How can a small protein grip a site that mixes an exposed strand edge with a helical face? The strand offers backbone hydrogen bonds, while the helix sets nonpolar patches beside charged side chains. Here the site belongs to an AbiEii/AbiGii toxin family nucleotidyl transferase from Enterobacterales, and the binder is a 65-residue minibinder. All structures and binding effects described here are computed, not measured.

Target sequence: MLTKKPAVVQAFPCVTIASTQAEKLVAMLRRTAAVSRDVERVDDTSLVRHIYDTWCIVNTGSINMLQLTAFVERAINLDIQRYGNQYPQFCNSAVTELKMGLDELKNNPLHQRRYEQFVTPMVFGKQSVSWKEAYGCFRQTALSILNALPAGRHGQT

Starting binder, the first running best: MKMRIVPAELNGKEMLVSAEFEDGKLKLVIIYEDKAYEFEDGEGEEFKDADDEELKEFAKELLKQ

Here is the predicted structure of the unmutated complex.
């Protein structure tokens, strides 16, 4: 039993940015994996924008990673309830499916082309971030979050 | 301890405990009733090997204050 008593606990209002980013991360990877399986044919070219947004958030230190990770767990639960019938692989092993989405982003050059076509011009005059740097940050962030999720999300027993 | 999430329950409502221990320092975030409670302890060595149940009970005690 832990015996240490904390001196101060700080409470913050609901962090809308972290919750929103967690929902976008889960939806983006879930949909990317579904498209790669040819299960979902509608392809949203704006999804790659989130990769740049994540780099910005991580690089500025504007989000608590412990909060983001907790909100990702909540977002997975909500998406299973809302869309579970549409995404059986996601429901069976969310971590495995979302990692498939990460691999699709890496392995299919379409996503880099979309980033260069639609994201890079939009950020002109701001911090310019190459696909390699933005995706590298995004992948590292996503894997850190996914590896922290409860054992049941990993599909192992 | 690397970052991990411990799902829990307090007063019949969802409580999510996010914890990381690194270099003798505990960082903890509790998500409960749409609020985030942040706790940090630079002398957190007793948390080095804390299991899920220990973290849940610690988080509950933090929220009772």
């Amino acid at each position: 039993m832990l015996t240490k008593k904390p001196a101060v606990v700080q409470a913050f209002p609901c962090v809308t940015i972290a919750s929103t980013q967690a929902e976008k991360l889960v939806a983006m990877l879930r949909r990317t994996a579904a498209v790669s399986r040819d299960v979902e044919r509608v392809d949203d070219t704006s999804l790659v924008r989130h990769i740049y947004d994540t780099w910005c958030i991580v690089n500025t230190g504007s989000i608590n990673m412990l909060q983001l990770t907790a909100f990702v767990e909540r977002a997975i639960n909500l998406d299973i309830q809302r869309y579970g019938n549409q995404y059986p692989q996601f429901c069976n092993s969310a971590v495995t499916e979302l990692k498939m989405g990460l691999d699709e982003l890496k392995n299919n050059p379409l996503h880099q082309r979309r980033y260069e076509q639609f994201v890079t011009p939009m950020v002109f005059g701001k911090q310019s971030v190459s696909w390699k740097e933005a995706y590298g940050c995004f992948r590292q962030t996503a894997l850190s979050i996914l590896n922290a999720l409860p054992a049941g999300r990993h599909g192992q027993t | 301890m690397k970052m991990r999430i411990v799902p829990a329950e307090l007063n019949g409502k969802e409580m999510l405990v996010s914890a990381e221990f690194e270099d003798g320092k505990l960082k903890l975030v509790i998500i409960y009733e749409d609020k985030a409670y942040e706790f940090e302890d630079g002398e957190g060595e007793e948390f080095k090997d804390a299991d899920d149940e220990e973290l849940k009970e610690f988080a509950k005690e933090l929220l009772k204050q």

Every replacement is made in the binder.

## Step 1

Q: Binder A36 pairs its backbone with target F12 and touches target Q67, while binder Y37 rests on target V9 and A11. What do A36E and Y37M do?

A: Predicted affinity falls sharply, and no reliable pose emerges. A long, charged side chain may fit poorly where the strands pair, though losing the tyrosine ring could also matter. The starting design stays.

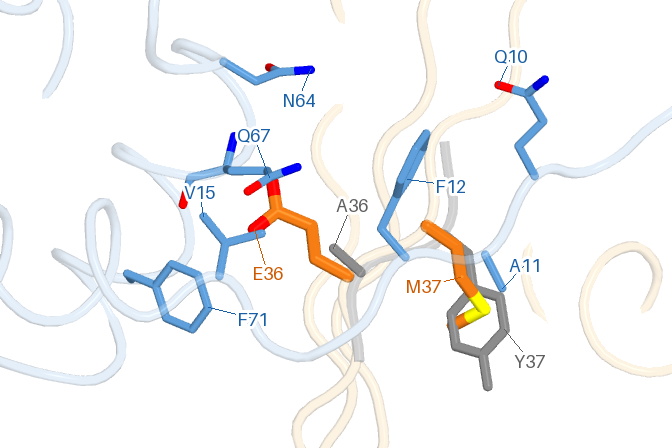
A36E and Y37M overlaid on the earlier pose near target A11, F12 and Q67, with old side chains gray, new ones orange and target residues blue. Here and below, any dashes link polar atoms that lie close in one sampled model; the text follows the consensus of the predictions, so the two can differ.

## Step 2

Q: Binder E38 pairs with the backbone of target Q10, touches F12 and hydrogen-bonds to N64 and Q67. Binder F47 contacts target L2. How do E38A and F47I fare?

A: They come out far behind in the prediction, with no dependable placement, and are dropped. Alanine cannot make glutamate's side-chain hydrogen bonds, a plausible cost, although F47I may contribute.

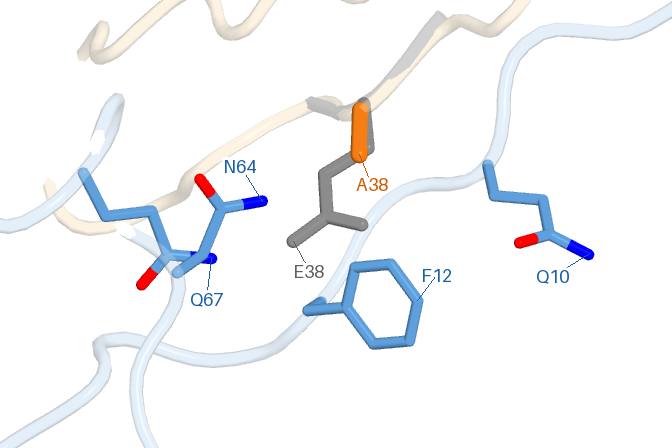
E38A overlaid on the earlier pose near target Q10, F12, N64 and Q67.

## Step 3

Q: Binder D41 forms a salt bridge with target K4. What if D41E accompanies E38A, which removes the side chain reaching target N64 and Q67?

A: Predicted binding is weaker and the pose is uncertain, so neither is kept. D41E preserves the charge, and E38A is shared with the previous step, which suggests that the glutamate at 38 matters.

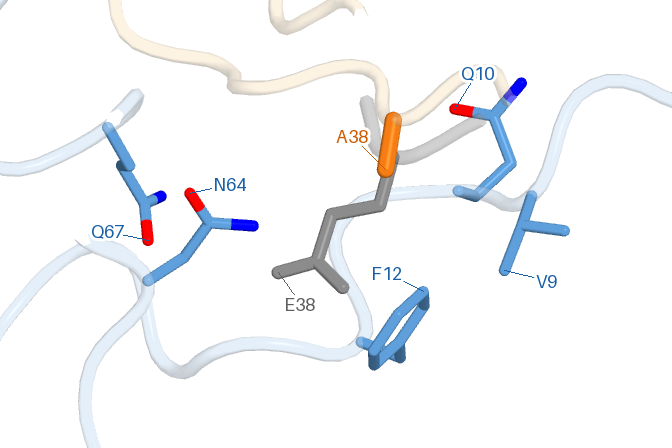
E38A near target Q10, F12, N64 and Q67.

## Step 4

Q: Binder F39 lies against target P6, and binder F47 against target L2. What follows from F39W and F47Q?

A: The pair is predicted to be harmless but no improvement, so the starting design stays. W39 meets target A7 and V9, and Q47 still touches target L2. Contacts seem to be traded, with no strict need for a ring at 47.

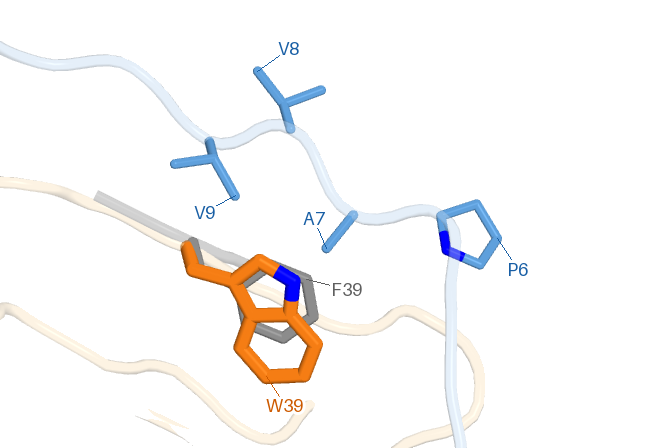
F39W beside target P6, A7, V8 and V9.

## Step 5

Q: Binder L28 only grazes target L66, and binder A50 touches target L2. What is the effect of L28G and A50D?

A: Predicted affinity drops steeply, the binder cannot be placed with confidence, and both are discarded. Glycine may destabilize the binder's sheet, or aspartate may sit badly against a leucine.

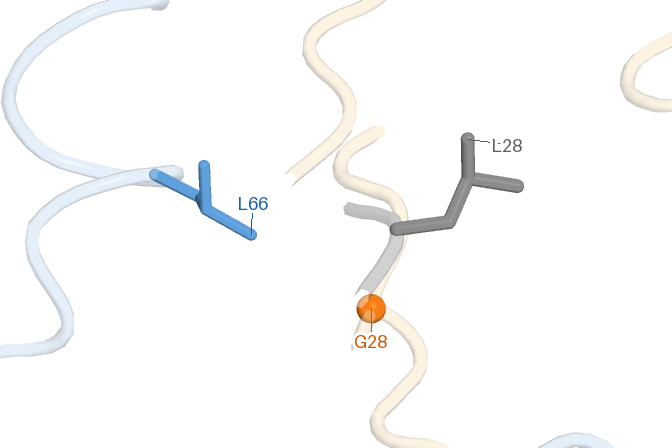
L28G overlaid on the earlier pose near target L66.

## Step 6

Q: Binder S18 touches target L66 and hydrogen-bonds to its backbone, while binder I31 contacts target F71. How do S18A and I31L compare?

A: Predicted binding is stronger, and this becomes the running best. A18 gives up the hydrogen bond but stays against target L66, and L31 reaches target A70, F71 and R74. Leucine branches farther from the backbone than isoleucine and may fill this patch better, though either replacement could be responsible.

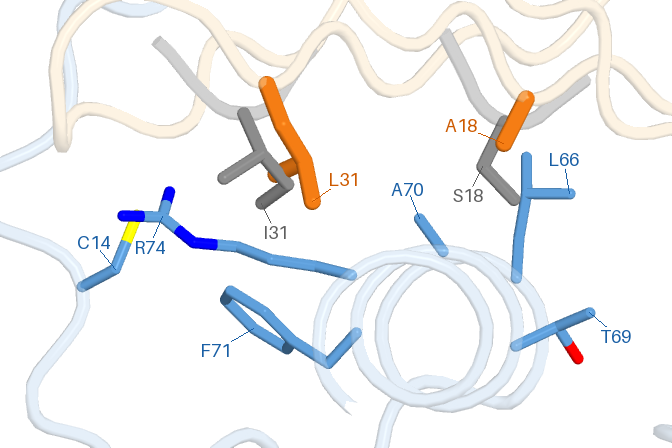
I31L and S18A near target L66, A70, F71 and R74.

## Step 7

Q: Binder M3 lies against target M65, L66 and A148, and binder A18 also touches L66. What happens with M3Y and A18I?

A: The pair is predicted to be very harmful, leaves no credible pose and is set aside. Both add bulk around target L66, so crowding is a likely explanation.

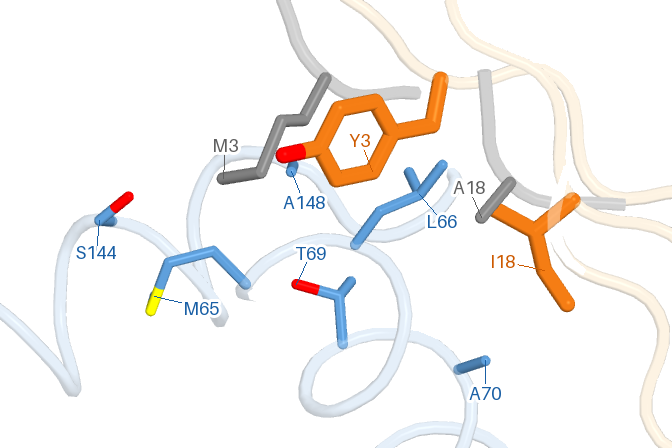
M3Y and A18I near target M65, L66, T69 and A148.

## Step 8

Q: Binder A19 has only a glancing contact with target L66, while binder L31 meets target A70, F71 and R74. What do A19L and L31I bring?

A: Predicted affinity falls, and the running best stands. L19 remains marginal to the interface, while I31 loses target R74. This supports leucine at 31, although A19L could have its own cost within the binder.

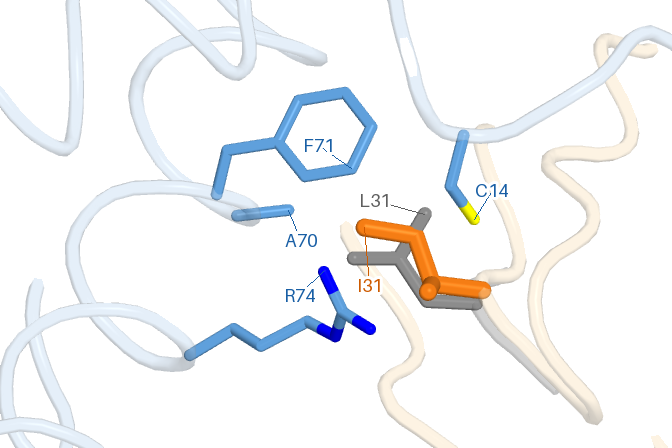
L31I beside target C14, A70, F71 and R74.

## Step 9

Q: Binder E20 touches target L66. Binder D34 pairs with the backbone of target C14 and forms a salt bridge with R74. How do E20M and D34I fare?

A: Predicted binding is much weaker, with no trustworthy pose, and neither is retained. Isoleucine cannot balance the arginine's charge and may distort the binder's loop; the part played by E20M is unresolved.

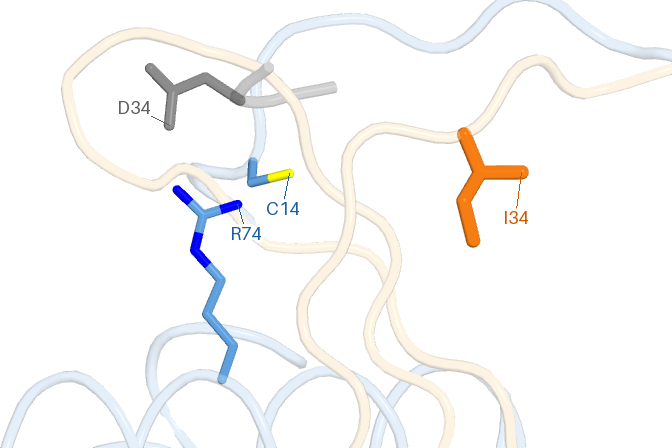
D34I overlaid on the earlier pose near target C14 and R74.

## Step 10

Q: Binder E14 hydrogen-bonds to target N77, and binder L31 sits against target A70, F71 and R74. What comes of E14L and L31Y?

A: The variant finishes far behind in the prediction, its placement uncertain, and is dropped. Leucine cannot supply the hydrogen bond, and tyrosine may be too large for position 31.

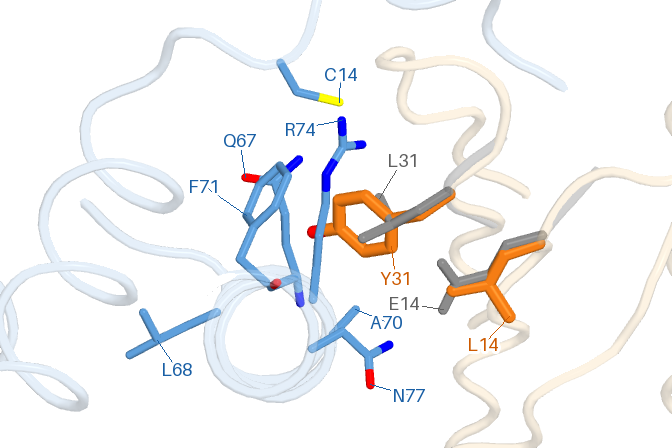
L31Y and E14L overlaid on the earlier pose near target A70, F71, R74 and N77.

## Step 11

Q: Binder I5 touches target T69, A70, E73 and P150 and pairs with the backbone of A148. Binder L16 contacts target E73 and R74. What do I5A and L16F do?

A: Predicted affinity rises, and both enter the running best. A5 keeps the backbone bond and touches target L149, while F16 spans target E73, R74 and N77. The ring probably lies along the carbon portions of these polar side chains, perhaps using room freed by alanine.

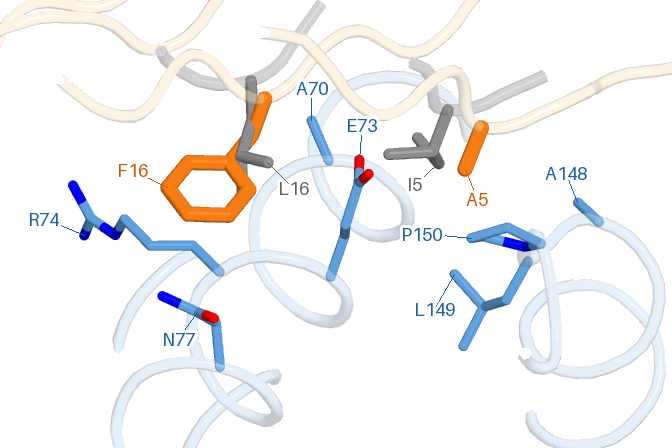
I5A and L16F near target E73, R74, N77, A148 and L149.

## Step 12

Q: Binder P7 touches target P150, whereas binder K35 has no consistent partner on the target. What is the result of P7S and K35M?

A: The pair is predicted to be helpful and joins the running best. S7 touches target E73, and M35 settles on target A11, F12 and P13. Methionine's flexible, uncharged chain plausibly suits this nonpolar stretch, though serine may share the credit.

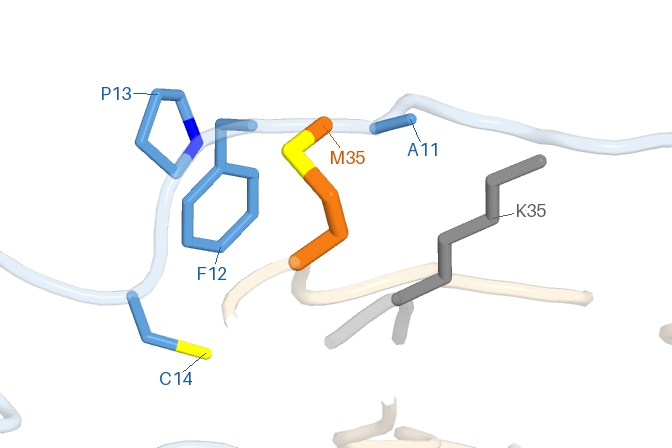
K35M beside target A11, F12, P13 and C14.

## Step 13

Q: Binder E20 contacts target L66, and binder A36 both touches target F12 and pairs with its backbone. What follows from E20F and A36G?

A: Predicted binding weakens greatly, so both are discarded. The binder shifts: F20 touches target L66 and T69, but binder M3 loses target M65, L66 and A148. G36 keeps only the backbone bond. The new ring may displace the binder, or glycine may loosen the strand.

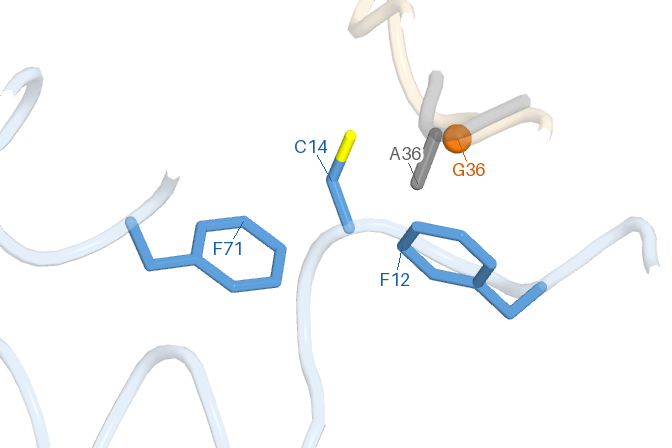
A36G near target F12, C14 and F71.

## Step 14

Q: Binder E20 still rests on target L66, and binder F39 now contacts target A7 and V8. How do E20P and F39W fare?

A: They land far behind in the prediction, without a reliable pose, and are not kept. F39W was tolerated in step 4, albeit in another background, so suspicion falls on proline, which lacks the backbone NH used in strand pairing.

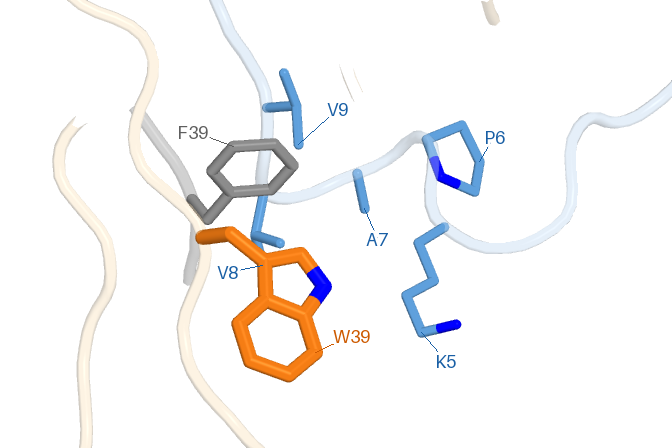
F39W near target P6, A7, V8 and V9.

## Step 15

Q: Binder F16 covers target E73, R74 and N77, and binder E43 forms a salt bridge with target K4. What do F16Y and E43A change?

A: Predicted affinity is about the same, and the running best stays. Y16 keeps the same partners, while A43 hardly reaches target K4. Unless the effects cancel, the hydroxyl adds little and this salt bridge is dispensable.

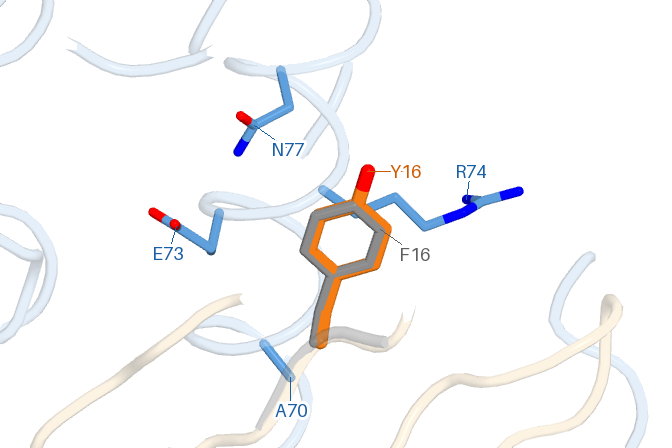
F16Y beside target A70, E73, R74 and N77.

## Step 16

Q: Binder L31 contacts target C14, A70, F71 and R74, while binder E57 just brushes target L2. What happens with L31F and E57R?

A: Predicted affinity falls sharply, and both are dropped. F31 loses target A70, the salt bridge from binder D34 to target R74 disappears, and R57 finds no steady partner. As with tyrosine, a ring at 31 probably fits poorly, though the charge reversal may contribute.

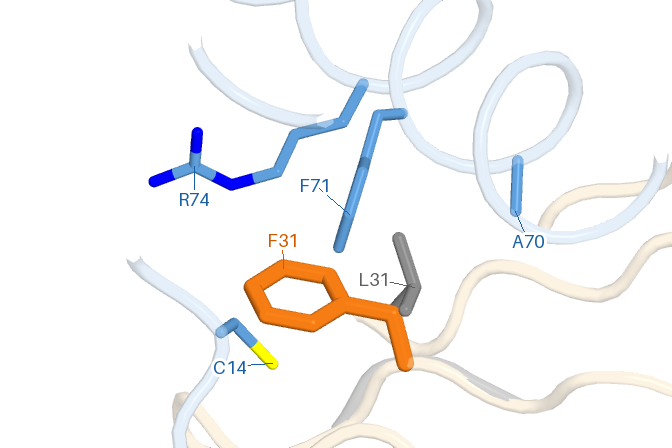
L31F beside target C14, A70, F71 and R74.

## What this target wants

The best design overall comes from step 12 and carries I5A, P7S, L16F, S18A, I31L and K35M. It is far ahead of the start in the prediction, with a confidently modelled interface.

Final binder: MKMRAVSAELNGKEMFVAAEFEDGKLKLVILYEDMAYEFEDGEGEEFKDADDEELKEFAKELLKQ

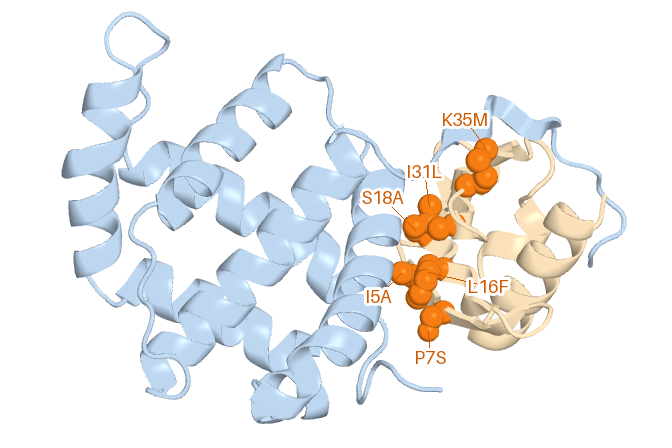
The whole final complex, with the target pale blue, the binder pale orange and side chains that differ from the start as orange spheres.

Because replacements came in pairs, individual preferences remain inferences. Along the target's strand, the predictions favor backbone pairing through binder positions 36, 38 and 40, with alanine at 36, methionine at 35 over target A11 to P13, and glutamate at 38 reaching target N64 and Q67.

On the helical face, they favor leucine at binder 31 against target A70, F71 and R74, an aromatic ring at 16 across target E73 to N77, and small side chains at 5 and 18. They also favor keeping binder M3 near target L66, D34 opposite target R74, and E14 within reach of target Q81.

The predictions argue against rings at binder 31, extra bulk around target L66, glycine or proline at the strand positions tried, and stripping the polar groups from binder 14, 34 or 38. Binder positions 43 and 47 appear more forgiving.